Changing a minibinder against an anaerobic benzoate catabolism regulator

The target was the anaerobic benzoate catabolism transcriptional regulator from Robinsoniella, or possibly one domain of it.

Target sequence: MTIDYTAIGRRIRAMRLTQKITQERLAEQVDISTPHLSNIERGVTHVSLPTLITIANALHTTVDNLLCDSLPEAKSFYVKELRDLLNDCDEKELRILTETLRSLKSSLQDTYGQ

Starting binder: DRDERLAERMVAIVEKRIERVSPSSASLIVRVVAVAARLFAENSPNGPELESRFLSRVNRAYARRLQ

Here is the predicted structure of the unmutated complex.
């Protein structure tokens, strides 16, 4: 198993930016230096598990959410979660969800290509 | 900004759908879209940043629907 620390760093940065907090403030919250957090976000430093847990807690997320790009089976977990959510849907709900997902996928494809 | 316009289009799609359904169906749509966004992020060049922008805005749109 190979850990993609660049992917982990990207998710940390994305969640920090969504919450509108600086590297300096997040670093302070998790008791590491700002340069160390910057290296973690860029994947230059292999973040330790204790530090990763502390970051996940500070960002109000889970370690699994930060690691999911490094797990080859992650796609199958999300497909199963989708199936579980869809089990209770009636035909009208399924039609709306299908149309919504198709529209979103089309928008992504139009912007970034196939 | 291409990524910003994409996020805006995607949020508009979701917002249009949740306005026409019950609160429970709107909650279902938002949850399904959140899981799907994770899958799209894995297949997109700017995936994690797009996922975060999209979900933050979808959650705000859902909160407005509840009012």
């Amino acid at each position: 198993m190979t850990i993609d620390y660049t992917a982990i760093g990207r998710r940390i940065r994305a969640m920090r930016l969504t919450q509108k907090i600086t590297q300096e403030r997040l670093a302070e919250q998790v008791d590491i230096s700002t340069p160390h957090l910057s290296n973690i976000e860029r994947g230059v430093t292999h973040v330790s598990l204790p530090t990763l847990i502390t970051i996940a807690n500070a960002l109000h997320t889970t370690v699994d959410n930060l690691l999911c790009d490094s797990l080859p089976e992650a796609k199958s977990f999300y497909v199963k979660e989708l199936r579980d959510l869809l089990n209770d849907c009636d035909e009208k709900e399924l039609r709306i969800l299908t149309e919504t997902l198709r529209s979103l996928k089309s928008s992504l494809q139009d912007t970034y290509g196939q | 900004d291409r990524d910003e316009r994409l996020a805006e289009r995607m949020v508009a799609i979701v917002e249009k759908r949740i306005e026409r359904v019950s609160p429970s169906s709107a909650s279902l749509i938002v949850r399904v879209v959140a899981v799907a966004a994770r899958l799209f992020a894995e297949n997109s060049p700017n995936g994690p940043e797009l996922e975060s922008r999209f979900l933050s805005r979808v959650n705000r749109a859902y909160a407005r629907r509840l009012q």

All structures and binding effects described here were computed, not measured.

The first variant combined L28F and V35W in the binder's second helix. Neither original residue had reliable contacts, since the starting design could not be placed confidently on the target. Introducing the pair was predicted to weaken binding. The placement stayed uncertain, leaving no contacts to explain why.

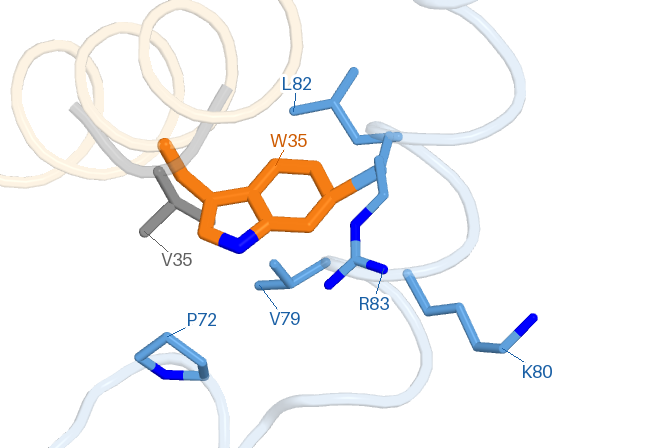
V35W near target V79, L82 and R83, with the old binder overlaid on the new pose, the old side chain gray, the new one orange and target residues blue. Throughout, dashed lines are the polar contacts of just the one model drawn; the description keeps to bonds found in a majority of the models.

S44I changed a loop serine, also without a known partner. According to the structural model, it greatly increased binding. The binder now had a defined position, with I44 against target Y112, and a hydrophobic side chain beside that ring may have helped settle it. This became the parent sequence.

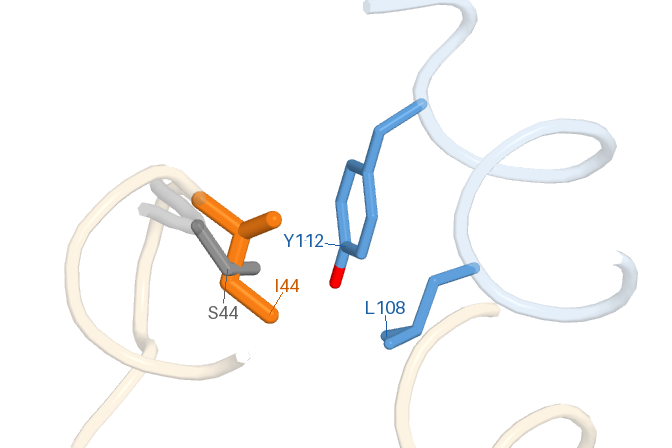
S44I with target L108 and Y112.

Next came R38G and L39Y in the second helix. R38 hydrogen-bonded to target N65 and Y78 and lay against C68, despite the nearby positive charge of target R11. L39 touched target K75, Y78 and V79. My read of the prediction was a large loss in affinity. Both new residues reached only Y78, and the salt bridge from binder E51 to target R11 disappeared. Either change could have been responsible.

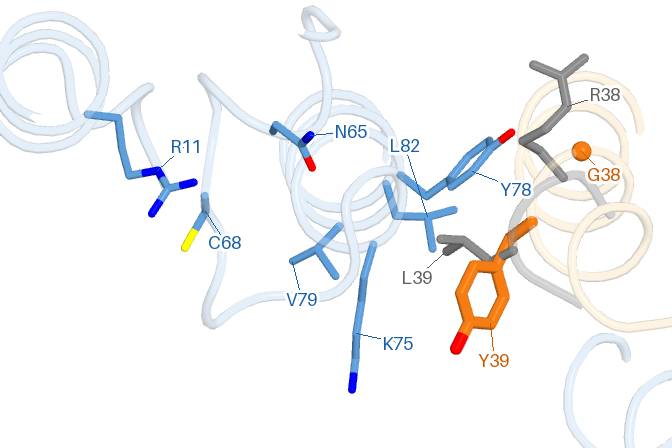
R38G and L39Y with target N65, C68, K75, Y78 and V79.

Another variant joined R38G with V35A and N43S. Binder V35 sat against target Y78, E81 and L82, while N43, in the loop, had no lasting partner. Predicted binding trailed far behind the parent sequence. Alanine lost Y78, glycine only grazed it, and serine found nothing. Shrinking both helix residues probably left that tyrosine poorly covered.

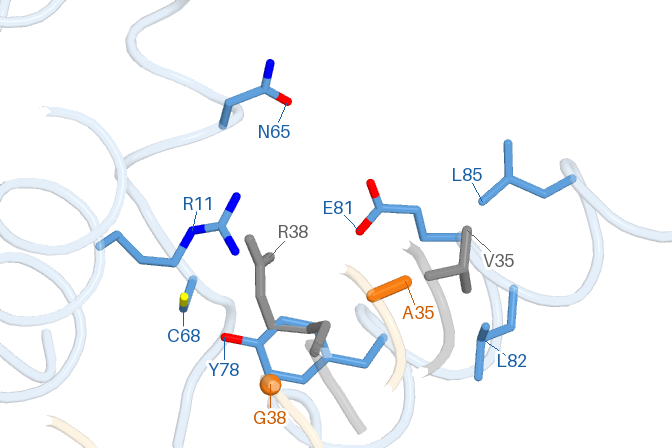
V35A and R38G with target N65, Y78, E81 and L82.

R38G was also paired with F54T, which replaced a third-helix phenylalanine resting on target L104. In the computational screen, this weakened binding sharply. Threonine made no stable contact, and the arginine's hydrogen bonds were gone again. Their loss was a plausible cause, though R38G was never tested alone.

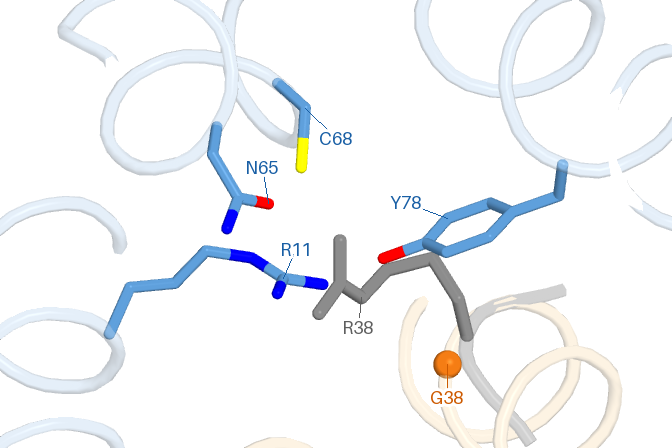
R38G with target R11, N65, C68 and Y78.

L39Y by itself replaced the leucine lying against target K75, Y78 and V79. With this change, binding was expected to weaken greatly. Tyrosine kept K75 and Y78 but lost V79, and neighboring binder R38 let go of target N65 and C68. The ring seemed to fit badly enough to disturb its surroundings.

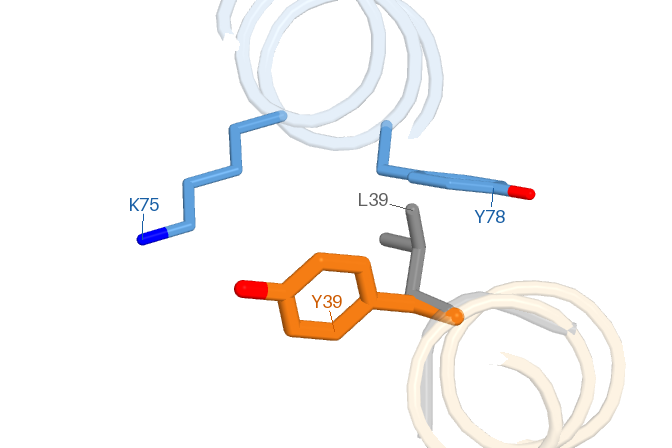
L39Y with target K75 and Y78, the old binder overlaid on the new pose.

R17H and E42L came together. R17, in the first helix, touched target T100 and formed a salt bridge with E99, while loop residue E42 only brushed target K75. The model indicated increased binding. Histidine met target I96, and leucine settled among target C68, D69, A74 and Y78. Replacing a negative charge near D69 with a nonpolar side chain may have helped, although the changes were not separated. Both entered the parent sequence.

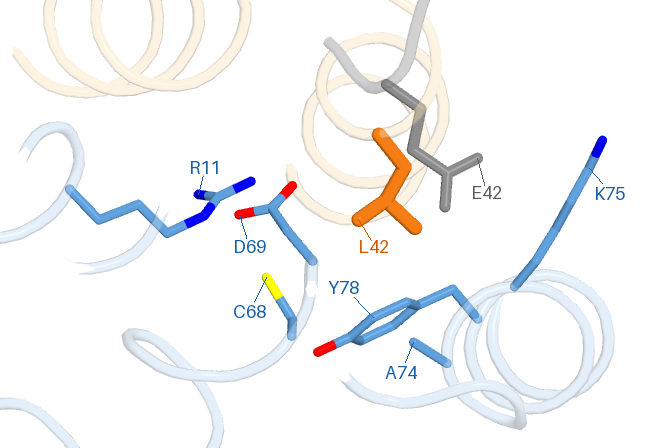
E42L with target C68, D69, A74 and Y78.

I13Y, R38L and P45E changed a residue in each helix. I13 touched target T100 and S103, R38 still hydrogen-bonded to target N65 and Y78, and the backbone of P45 bonded to target R10. I read the prediction as a steep drop in affinity. The binder no longer had a reliable placement, so the contacts could not identify the cause.

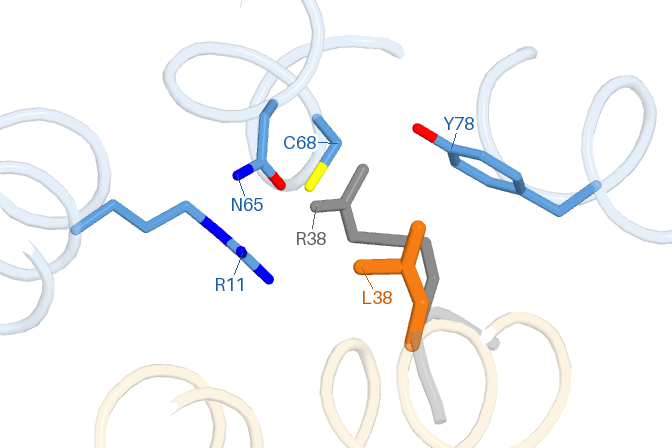
R38L with target R11, N65, C68 and Y78.

H17Q and P48I replaced the histidine beside target I96 and a third-helix proline against target R10 and R11. This variant's computed binding surpassed that of the parent sequence. Glutamine touched target T100, while isoleucine kept both arginines and added target A7. Binder M10 also regained target L108, and I13 and V14 regained L104. Fuller hydrophobic packing may explain the gain, and both changes were carried forward.

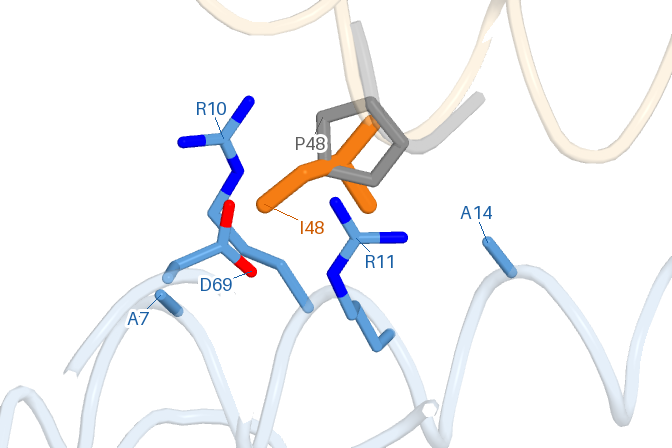
P48I with target A7, R10 and R11.

R2S, R31D and G47L again spanned the helices. Binder R2 lay against target T111 and Y112, R31 skimmed target L85, and G47 hardly reached target R10. The screen predicted stronger binding. Serine had no consistent partner, aspartate rested on L85, and leucine took over from binder I44 against Y112. Leucine offers that ring a nonpolar surface that glycine lacks, but no change could be credited individually. All three joined the parent sequence.

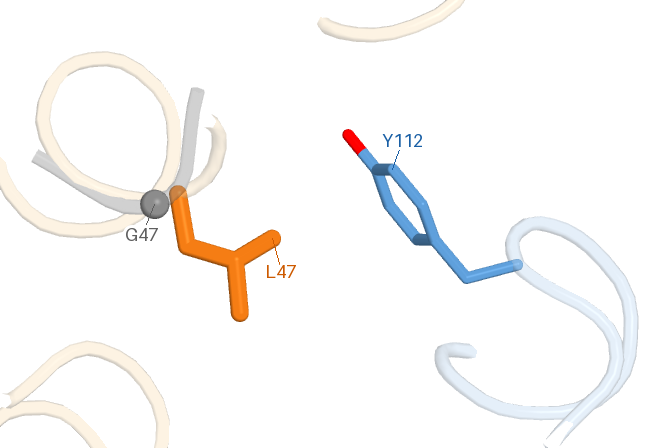
G47L with target Y112.

D31I replaced the aspartate beside target L85. With isoleucine introduced, binding was predicted to stay about the same. It touched the same leucine, suggesting that this position cared little about charge versus hydrophobicity. The parent sequence kept D31.

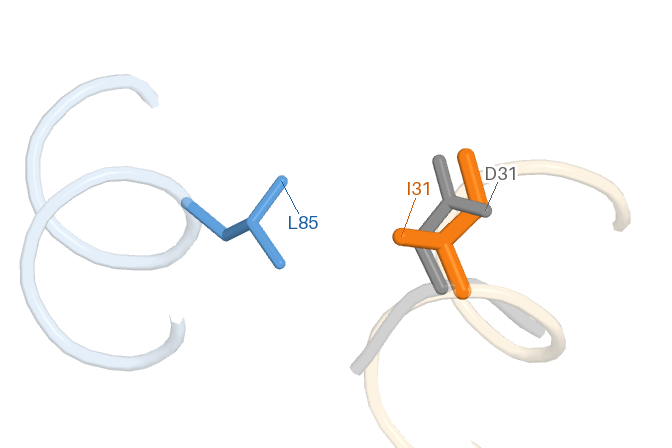
D31I with target L85.

A36F, L42A and E49K followed. A36, in the second helix, grazed target L101, L42 lay among target C68, D69, A74 and K75, and E49, in the third helix, formed a salt bridge with target R10. According to the model, binding decreased greatly. Phenylalanine reached target L101, L104, K105 and L108, but alanine made only glancing contacts and lysine lost the salt bridge. Those losses may have outweighed the new packing, or the ring may have crowded the interface.

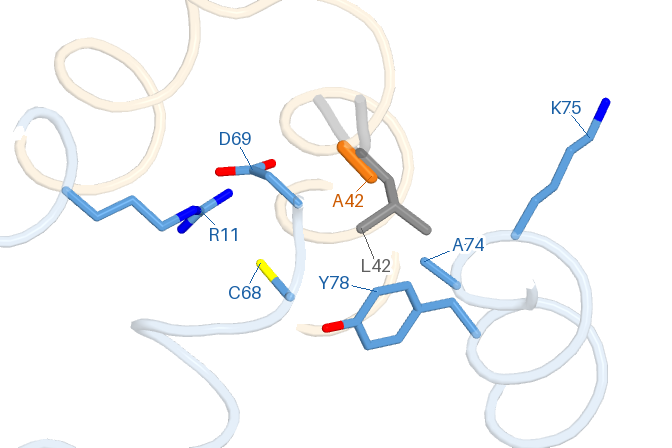
L42A with target C68, D69, A74 and K75.

F54L altered the phenylalanine touching target L104. My read of the model was no real difference in affinity. Leucine had no lasting contact, but binder F40 now met L104, perhaps compensating. F54 was retained.

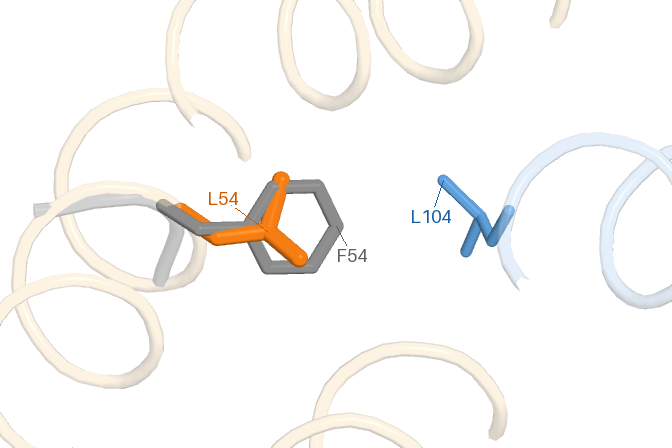
F54L with target L104.

L39A and L47G removed the leucines contacting target K75, Y78 and V79, and target Y112, respectively. Predicted binding fell far short of the parent sequence. Alanine held only Y78, and glycine left Y112 to binder I44 and P45. Because Y112 stayed covered, I suspected the lost packing at position 39, though this pair could not establish that.

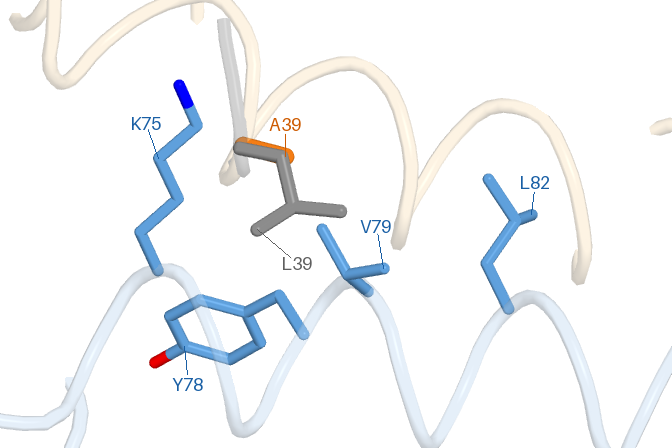
L39A with target K75, Y78 and V79.

E49Y replaced the glutamate paired with target R10. The screen predicted weaker binding. Tyrosine lay against target A14 and L17 instead, which apparently did not repay the lost salt bridge. That reading also fit the earlier variant containing E49K.

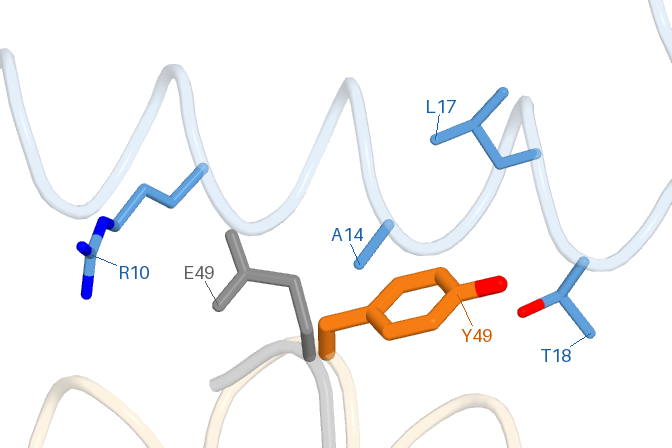
E49Y with target R10, A14 and L17.

L28F, on its own, changed the second-helix leucine nestled against target C89, E93 and L97. With this change, binding was expected to weaken. Phenylalanine kept C89 and L97 but traded E93 for L85. The site probably suited leucine's shape better than a rigid ring.

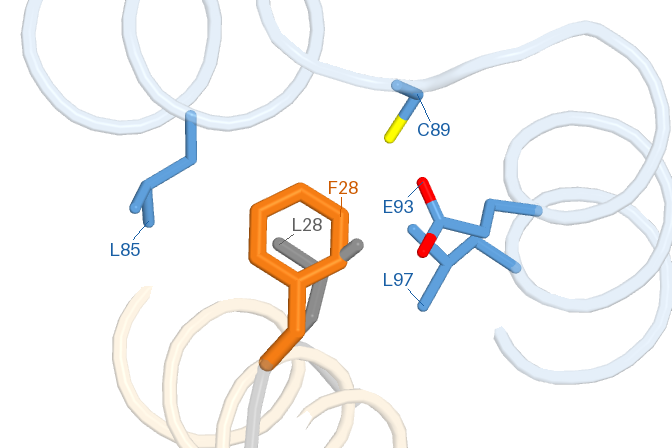
L28F with target L85, C89, E93 and L97.

The best design carried R2S, R17Q, R31D, E42L, S44I, G47L and P48I. It had a confidently modelled interface and was predicted to bind far better than the start.

Final binder: DSDERLAERMVAIVEKQIERVSPSSASLIVDVVAVAARLFALNIPNLIELESRFLSRVNRAYARRLQ

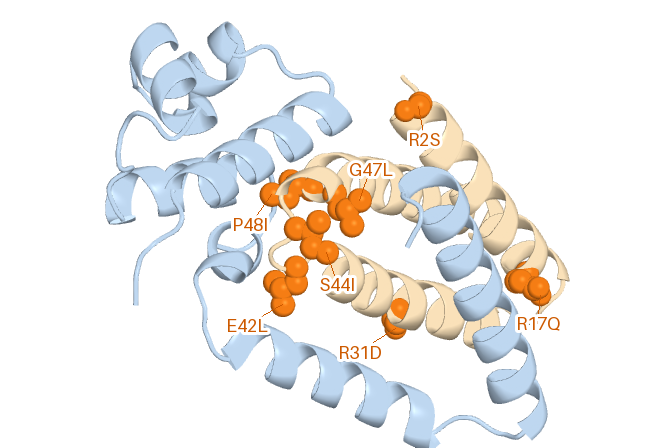
The final complex, with the target pale blue, the binder pale orange and side chains that differ from the start as orange spheres.

The predictions favored a largely hydrophobic interface with closely fitting side chains. In the binder's second helix, that meant leucine at 28 against target L97, valine at 35 against L82, and leucine at 39 against Y78 and V79. Binder M10, I13 and V14 covered target L104. The favored variants also placed leucine at 42 by target C68 and A74, leucine at 47 by Y112, and isoleucine at 48 by A7, although each arrived with other changes. Isoleucine at 44 gave a large predicted gain alone, even though it later gave up its contact.

Among polar residues, the models favored glutamate at binder position 49 for target R10, with E51 similarly paired to target R11. They also supported keeping R38 for its hydrogen bonds to target N65 and Y78, since every variant lacking it fared much worse, always with other changes present. Position 31 tolerated aspartate or isoleucine, and 54 phenylalanine or leucine. The predictions argued against phenylalanine at 28, tyrosine at 39 and giving up the acid at 49, and more tentatively against trimming 35, 39 or 42 to alanine.